# Side-chain changes in a minibinder against an mRNA interferase

A tryptophan on a β-strand is the landmark of this site on the target, an mRNA interferase from the Terrabacteria group. The binder was a helical protein of 70 residues. Every structure and outcome described here was computed, and none was measured in an experiment.

Target sequence: MSAARPLLRRGHIVLVDLDPTVGSEAAKTRPAIVVGNNTANAAASRSERGVITVVPLTSNTGRVHEFQVLVTARESGLPRDSKAQAEQVRTVAVSRVTSVVGWLGAEQMGAVDDALRLHLAL

Starting binder: SADEWMKIYGSYSMNLAATLQRALNLGDGDRIQRLFEFNSKKDIRKVLAAIEDDPEFAELAQIIRKYLAQ

Structure prediction before any mutation:
């Protein structure tokens, strides 16, 4: 039995179901931008057990550092403006991804790439 | 820091419903089609089940029914 499941790709904005972490961070669902390469994304999506690499988004847009990217609701399809926090790049299990709710175009992904390069000193 | 995303994205089905409704309000049919493509039909059926009795989502429900009937 095989339902056609869309593959996650760079630039997709996904909702990630996070369990509570230690301390006061109890966010259960957060949006995040898929930033890993599409070969790895395809492998993870098909395995149902893999990981993907994401940059989380926050609705706190008061200060946007040079290693962050302002993402408007219009550009992303999200209900609010957000900020991509490249300094918080992380892996998540693909099983914690629930839905694709938006995506970034090439210009915005270029900005995210630049923020990652800056943060990672590449 | 705590985000307001929990207030906006309550349930998974309502998260996708709200996203589809926003695209519909903007008249962005290409975005609706891509959202259908990027999410499984199982998830789209869950969206329909969550909204089908809500008159605020009546047009979206019709669009989803048409999509699922294909």

At the start, the binder's first helix set W5 among target P31, T58, S59, P79, R80 and S82, with a hydrogen bond to the backbone of target L57. Helix 2 crossed target L15, P79 and V101, while helix 3 gathered R31, R34, L35 and F38 around that tryptophan, target W103. Each trial was built on the incumbent, the best design so far, and compared with it.

## 1. N15F

N15F, in helix 2, brought a large predicted gain. The asparagine had rested against target L15 alone, whereas phenylalanine also reached target P31, L78, P79 and V101. This patch offers an amide few partners, so covering it with a nonpolar side chain was the likely benefit. Binder D3 lost its hydrogen bond to target T58, but the variant still became the incumbent.

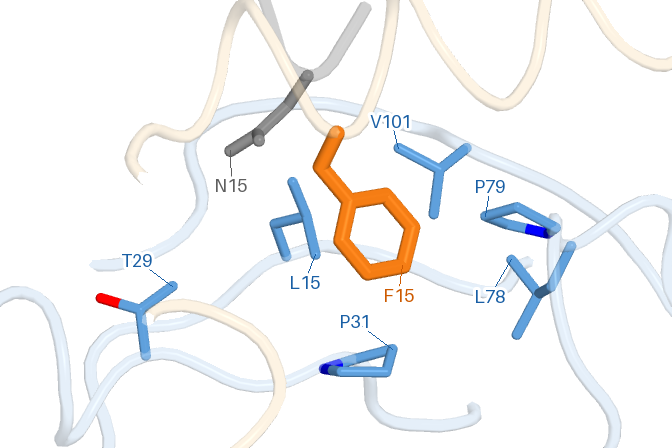
N15F with target L15, P31, L78, P79 and V101, showing the old side chain in gray, the new one in orange and target residues in blue. Throughout, dashed lines are the polar contacts of just the one model drawn; the description keeps to bonds found in a majority of the models.

## 2. R31N

With R31N, in helix 3, the modelled interface deteriorated sharply. Arginine had lain against target G77 and W103, and the shorter asparagine only grazed them. An arginine can spread its long chain and flat, charged tip over an aromatic ring, and losing that cover probably mattered. R31 stayed.

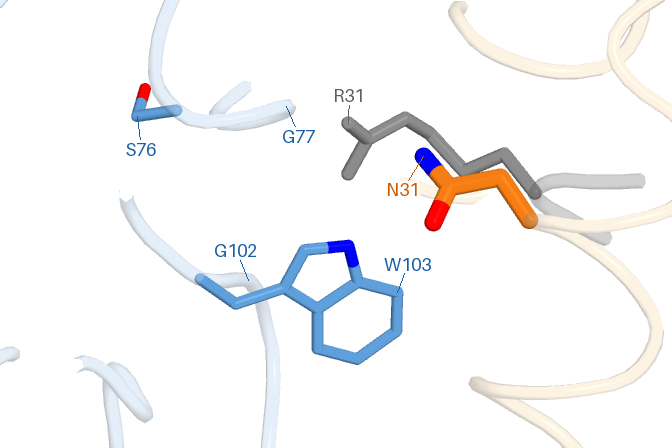
R31N beside target G77 and W103.

## 3. M6E and Y9R

Together, M6E and Y9R left the prediction about where it was. In helix 1, methionine's contacts with target A26, A27 and T29 gave way to glutamate salt bridges with target K28 and R30. Tyrosine had touched target P79 and R80, while its replacement only skimmed target E25 to K28. Binder W5 also lost its hydrogen bond. New charge pairs may have offset these losses, and neither mutation was kept.

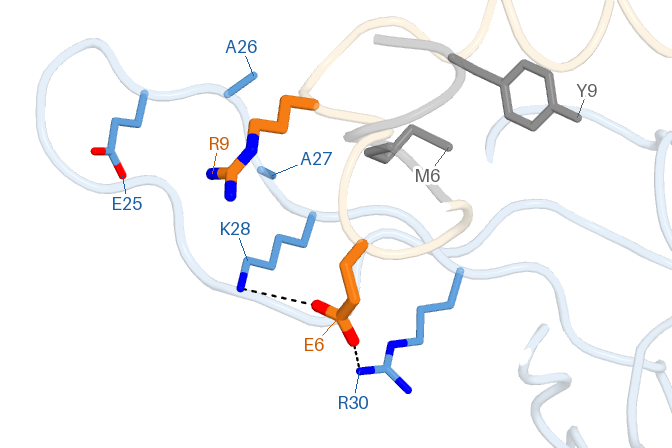
M6E and Y9R near target E25 to K28 and R30, with the old binder laid onto the new pose.

## 4. R45A

The calculation was indifferent to R45A. Neither side chain at this helix 4 position made lasting contact with the target, which plausibly explains why removing a charge mattered so little. The incumbent stood.

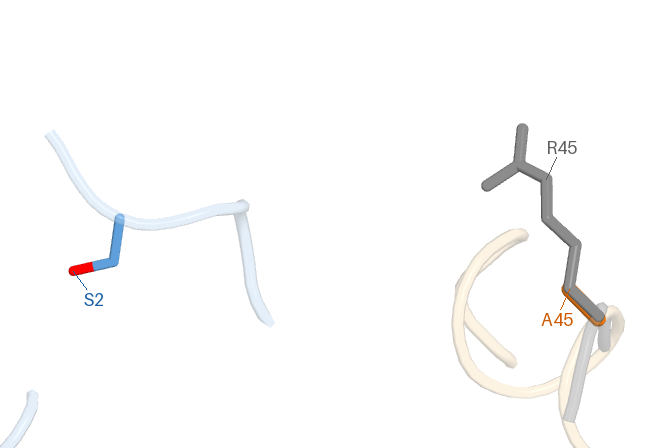
R45A shown with target S2.

## 5. T19E and R31Y

Pairing T19E with R31Y produced a large predicted loss. Binder T19 had brushed target G77, P79 and V101, and R31 had leaned on target G77 and W103. The variant could not be placed reliably, so its contacts are unknown. A carboxylate beside a nonpolar patch could have been costly, as could losing the arginine, but the effects cannot be separated. Both mutations were dropped.

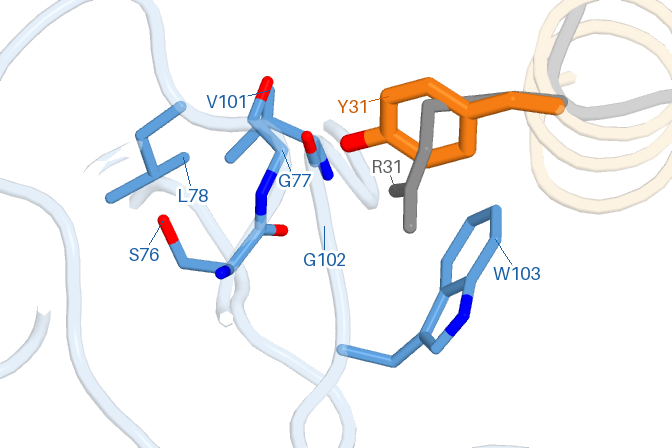
R31Y near target G77 and W103, with the variant laid onto the earlier design's pose.

## 6. R22M

R22M was disfavored by the calculation. This helix 2 side chain shifted from target A73 to the loop at target G77, L78 and P79. Those contacts do not explain the loss, though a charged residue may suit the rim of the patch better than methionine. R22 was retained.

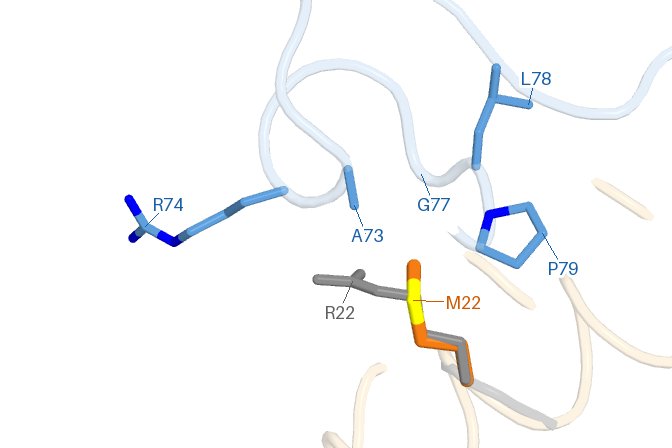
R22M alongside target A73, G77, L78 and P79.

## 7. R34Y

The modelled interface deteriorated with R34Y. Both residues sat against target W103 from helix 3, so the contacts gave no clear cause. Perhaps the rigid ring fitted less comfortably than a flexible chain. The mutation was discarded.

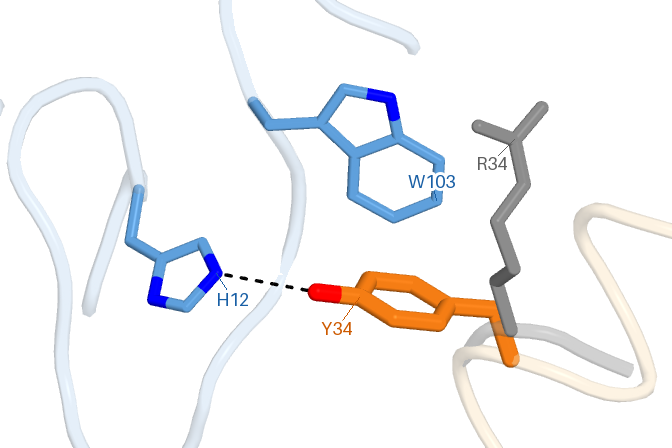
R34Y next to target H12 and W103.

## 8. Y12P

With Y12P, the modelled interface improved greatly. Tyrosine had touched target T98, whereas proline met target T29, and binder W5 added contacts with target L57 and R80. Proline restricts the backbone and is often comfortable at the beginning of a helix. Here, early in helix 2, it may have helped seat helix 1. The new incumbent carried P12 and F15.

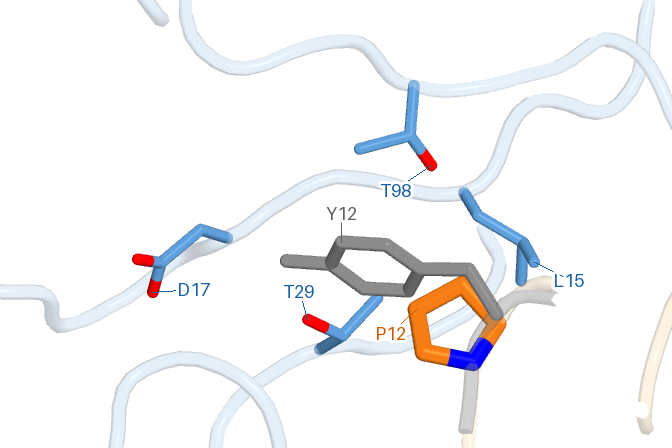
Y12P among target L15, D17, T29 and T98.

## 9. F15L

F15L gave neither a predicted gain nor a loss. The binder's leucine still met target L15 and P79 but no longer reached target P31, L78 or V101. Taken with trial 1, this suggested that nonpolar character counted for more than the ring's full reach. The incumbent kept phenylalanine.

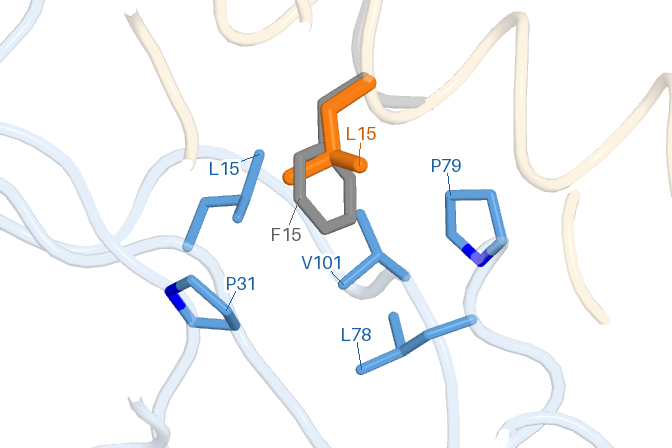
Binder mutation F15L with target L15, P31, L78, P79 and V101.

## 10. D43N

D43N made no appreciable difference to the calculation. Aspartate in helix 4 had made only glancing contact with target T98. Asparagine, which can donate hydrogen bonds, formed one with that residue's backbone. Such a bond competes with water when exposed and may be worth little. It was not carried forward.

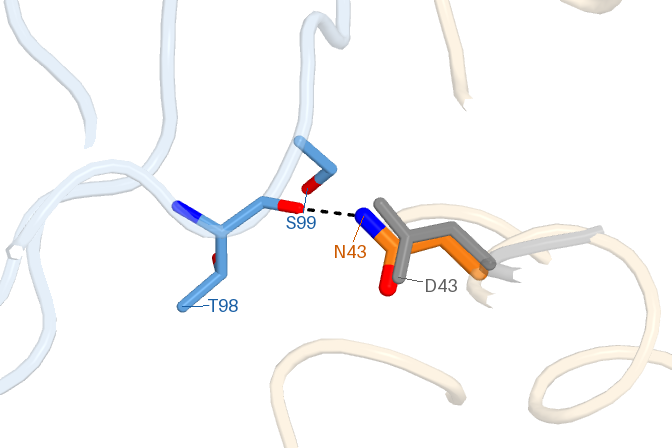
D43N close to target T98 and S99.

## 11. T19V and D43V

The calculation favored T19V and D43V together. Valine resembles threonine with a methyl in place of the hydroxyl, and at binder position 19 it turned faint contacts with target L78, P79 and V101 into close packing. Binder V43 merely brushed target T98 and S99. The contacts pointed toward position 19, but neither mutation was tried alone, so the credit remained shared. Both entered the incumbent.

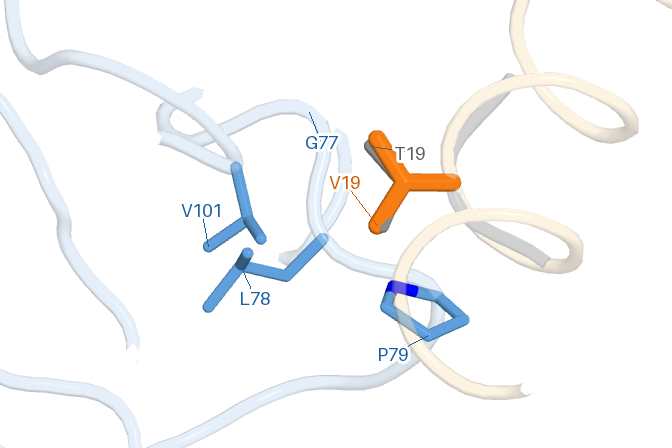
T19V facing target G77, L78, P79 and V101.

## 12. R31L

A predicted loss followed R31L. Leucine still touched target W103, so contact alone was evidently insufficient. Since asparagine had also fared poorly, arginine's combination of length and positive charge, which can attract an aromatic face, seemed the best explanation. R31 remained.

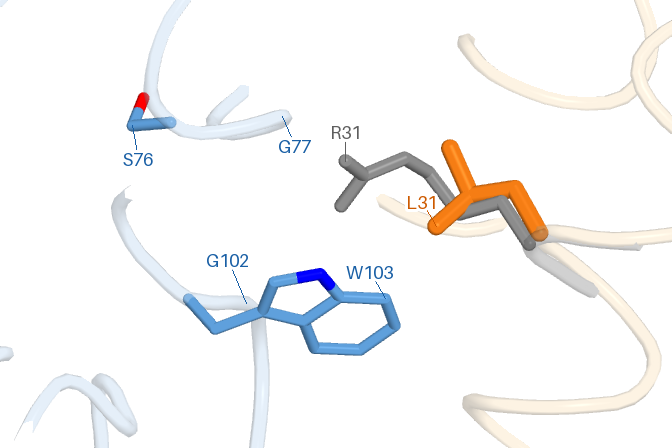
R31L with target S76, G77, G102 and W103.

## 13. D3T and M6W

D3T with M6W came out level with the incumbent. Binder position 3 let go of target R30 and T58. The new tryptophan hydrogen-bonded to the backbone of target T29 and lay against target R30, P31, L57, T58 and S59, while binder W5 lost its hold on target P31 and L57. One tryptophan appeared to have partly taken the other's place, and neither mutation was adopted.

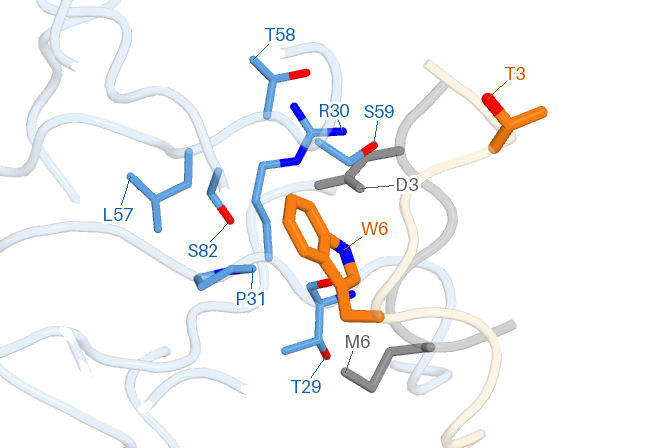
M6W and D3T near target T29 to P31 and L57 to S59, with the old binder laid onto the new pose.

## 14. V43T

The modelled interface held steady with V43T. Threonine, like valine, hardly reached target T98 and S99, so the added hydroxyl presumably had little to gain or lose. V43 stayed.

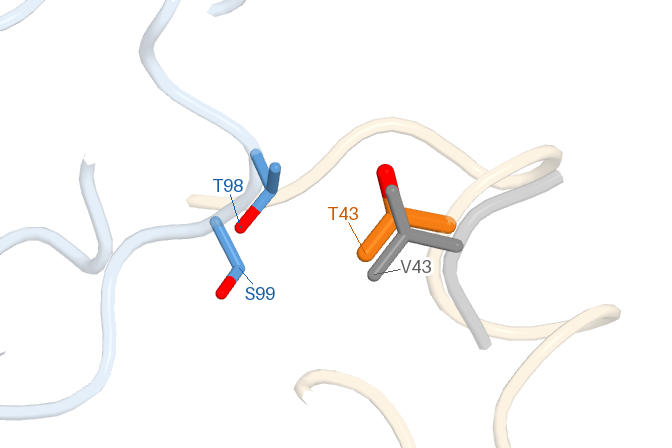
V43T beside target T98 and S99.

## 15. D3A

D3A was neutral in the calculation. Aspartate in the binder's opening loop had rested on target R30 and T58, whereas alanine only grazed target A27. Binder A2 picked up contact with target R30, suggesting an adaptable terminus. The incumbent kept D3.

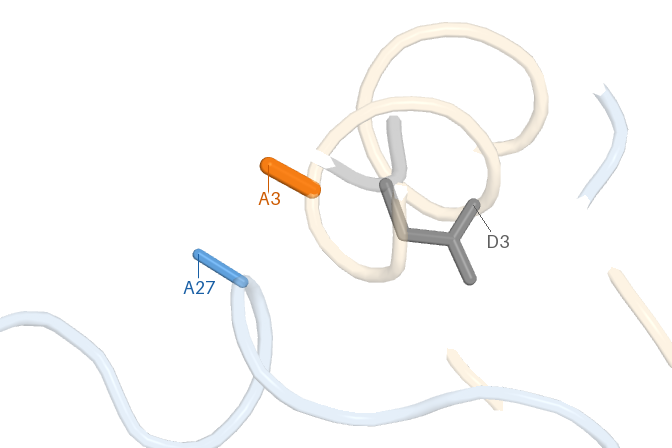
D3A near target A27, with the old binder laid onto the new pose.

## 16. V43P

V43P left the predicted standing unchanged. Proline settled against target S99, which valine had only skimmed. As with asparagine earlier, closer contact at this edge seemed to buy little, and the mutation was not kept.

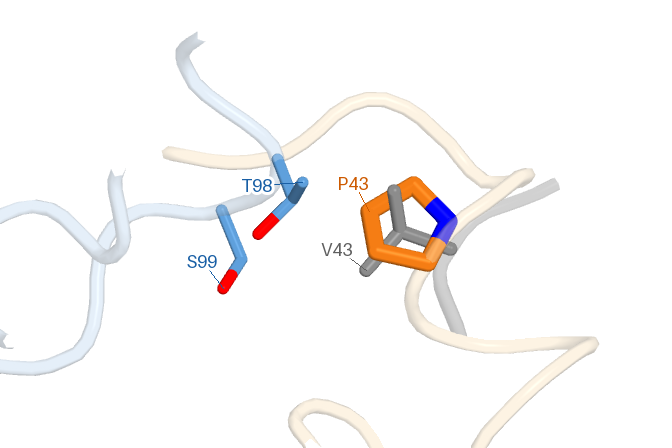
V43P alongside target T98 and S99.

## 17. R34L

No clear predicted change came from R34L. Leucine preserved the contact with target W103, so charge appeared dispensable here, unlike at binder position 31. That made shape or bulk the likelier reason for tyrosine's earlier loss. R34 remained in the incumbent.

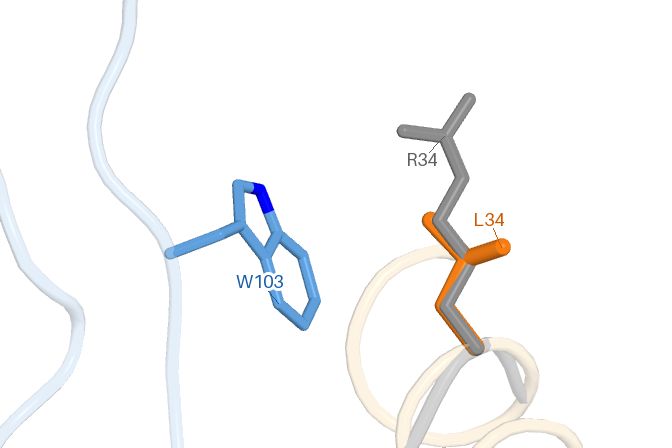
R34L next to target W103.

## 18. A18S

A18S was roughly a tie in the calculation. Both small residues sat against target P79 from helix 2, and there was apparently room for the hydroxyl. Alanine was retained.

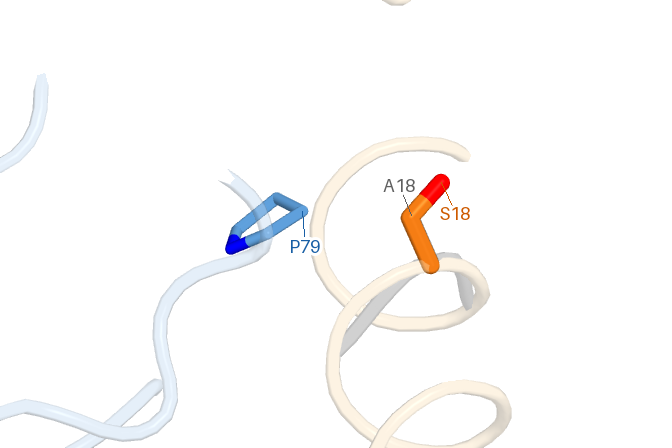
A18S facing target P79.

## 19. V19L

V19L resulted in a predicted loss. Leucine met the same target residues, L78, P79 and V101, and binder R22 gained a hydrogen bond to the backbone of target L78. Farther away, however, binder W5 lost its hydrogen bond to target L57 and its packing against target L57 and T58. The larger side chain may have nudged the whole binder out of position. V19 stayed.

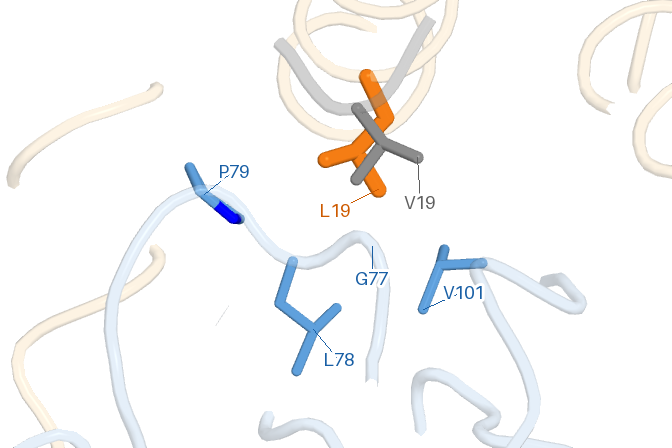
V19L among target G77, L78, P79 and V101.

## What this target wants from a binder

The best design was the variant from trial 11, carrying Y12P, N15F, T19V and D43V. The calculation placed it far above the start, with a confidently predicted interface.

Final binder: SADEWMKIYGSPSMFLAAVLQRALNLGDGDRIQRLFEFNSKKVIRKVLAAIEDDPEFAELAQIIRKYLAQ

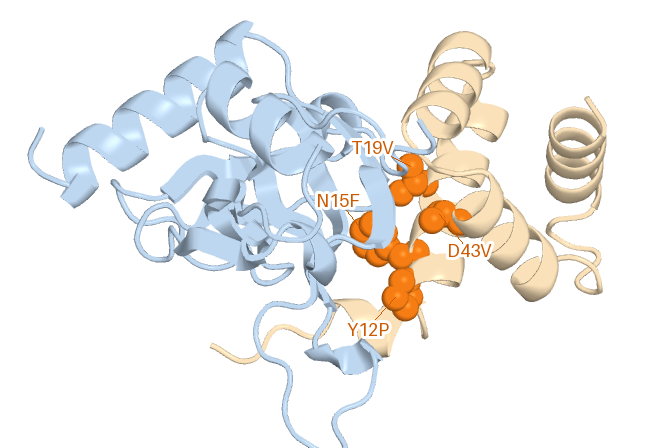
The whole final complex, with the target in pale blue, the binder in pale orange and side chains that differ from the start as orange spheres.

The predictions favor nonpolar cover over target L15, L78, P79 and V101. At binder position 15, phenylalanine or leucine served. At position 19, valine did better than leucine, although its gain over threonine was seen only alongside D43V. In the same helix, proline was strongly preferred to tyrosine at 12, and arginine was preferred to methionine at 22.

Around target W103, the predictions favor arginine at binder position 31 and accept arginine or leucine at 34. Binder L35 and F38 completed that cluster, while W5 and N39 hydrogen-bonded to the backbones of target L57 and V100, respectively. These residues were never mutated, so their importance is inferred from contacts alone.

The calculations argue against asparagine at binder position 15, asparagine or leucine at 31, tyrosine at 34, and T19E combined with R31Y. The substitutions tried at 3, 6, 9, 18 and 45, and those made alone at 43, changed little, even when they added salt bridges or hydrogen bonds. What the predictions favor most is a snug hydrophobic center, proline early in helix 2 and an arginine against the target's tryptophan.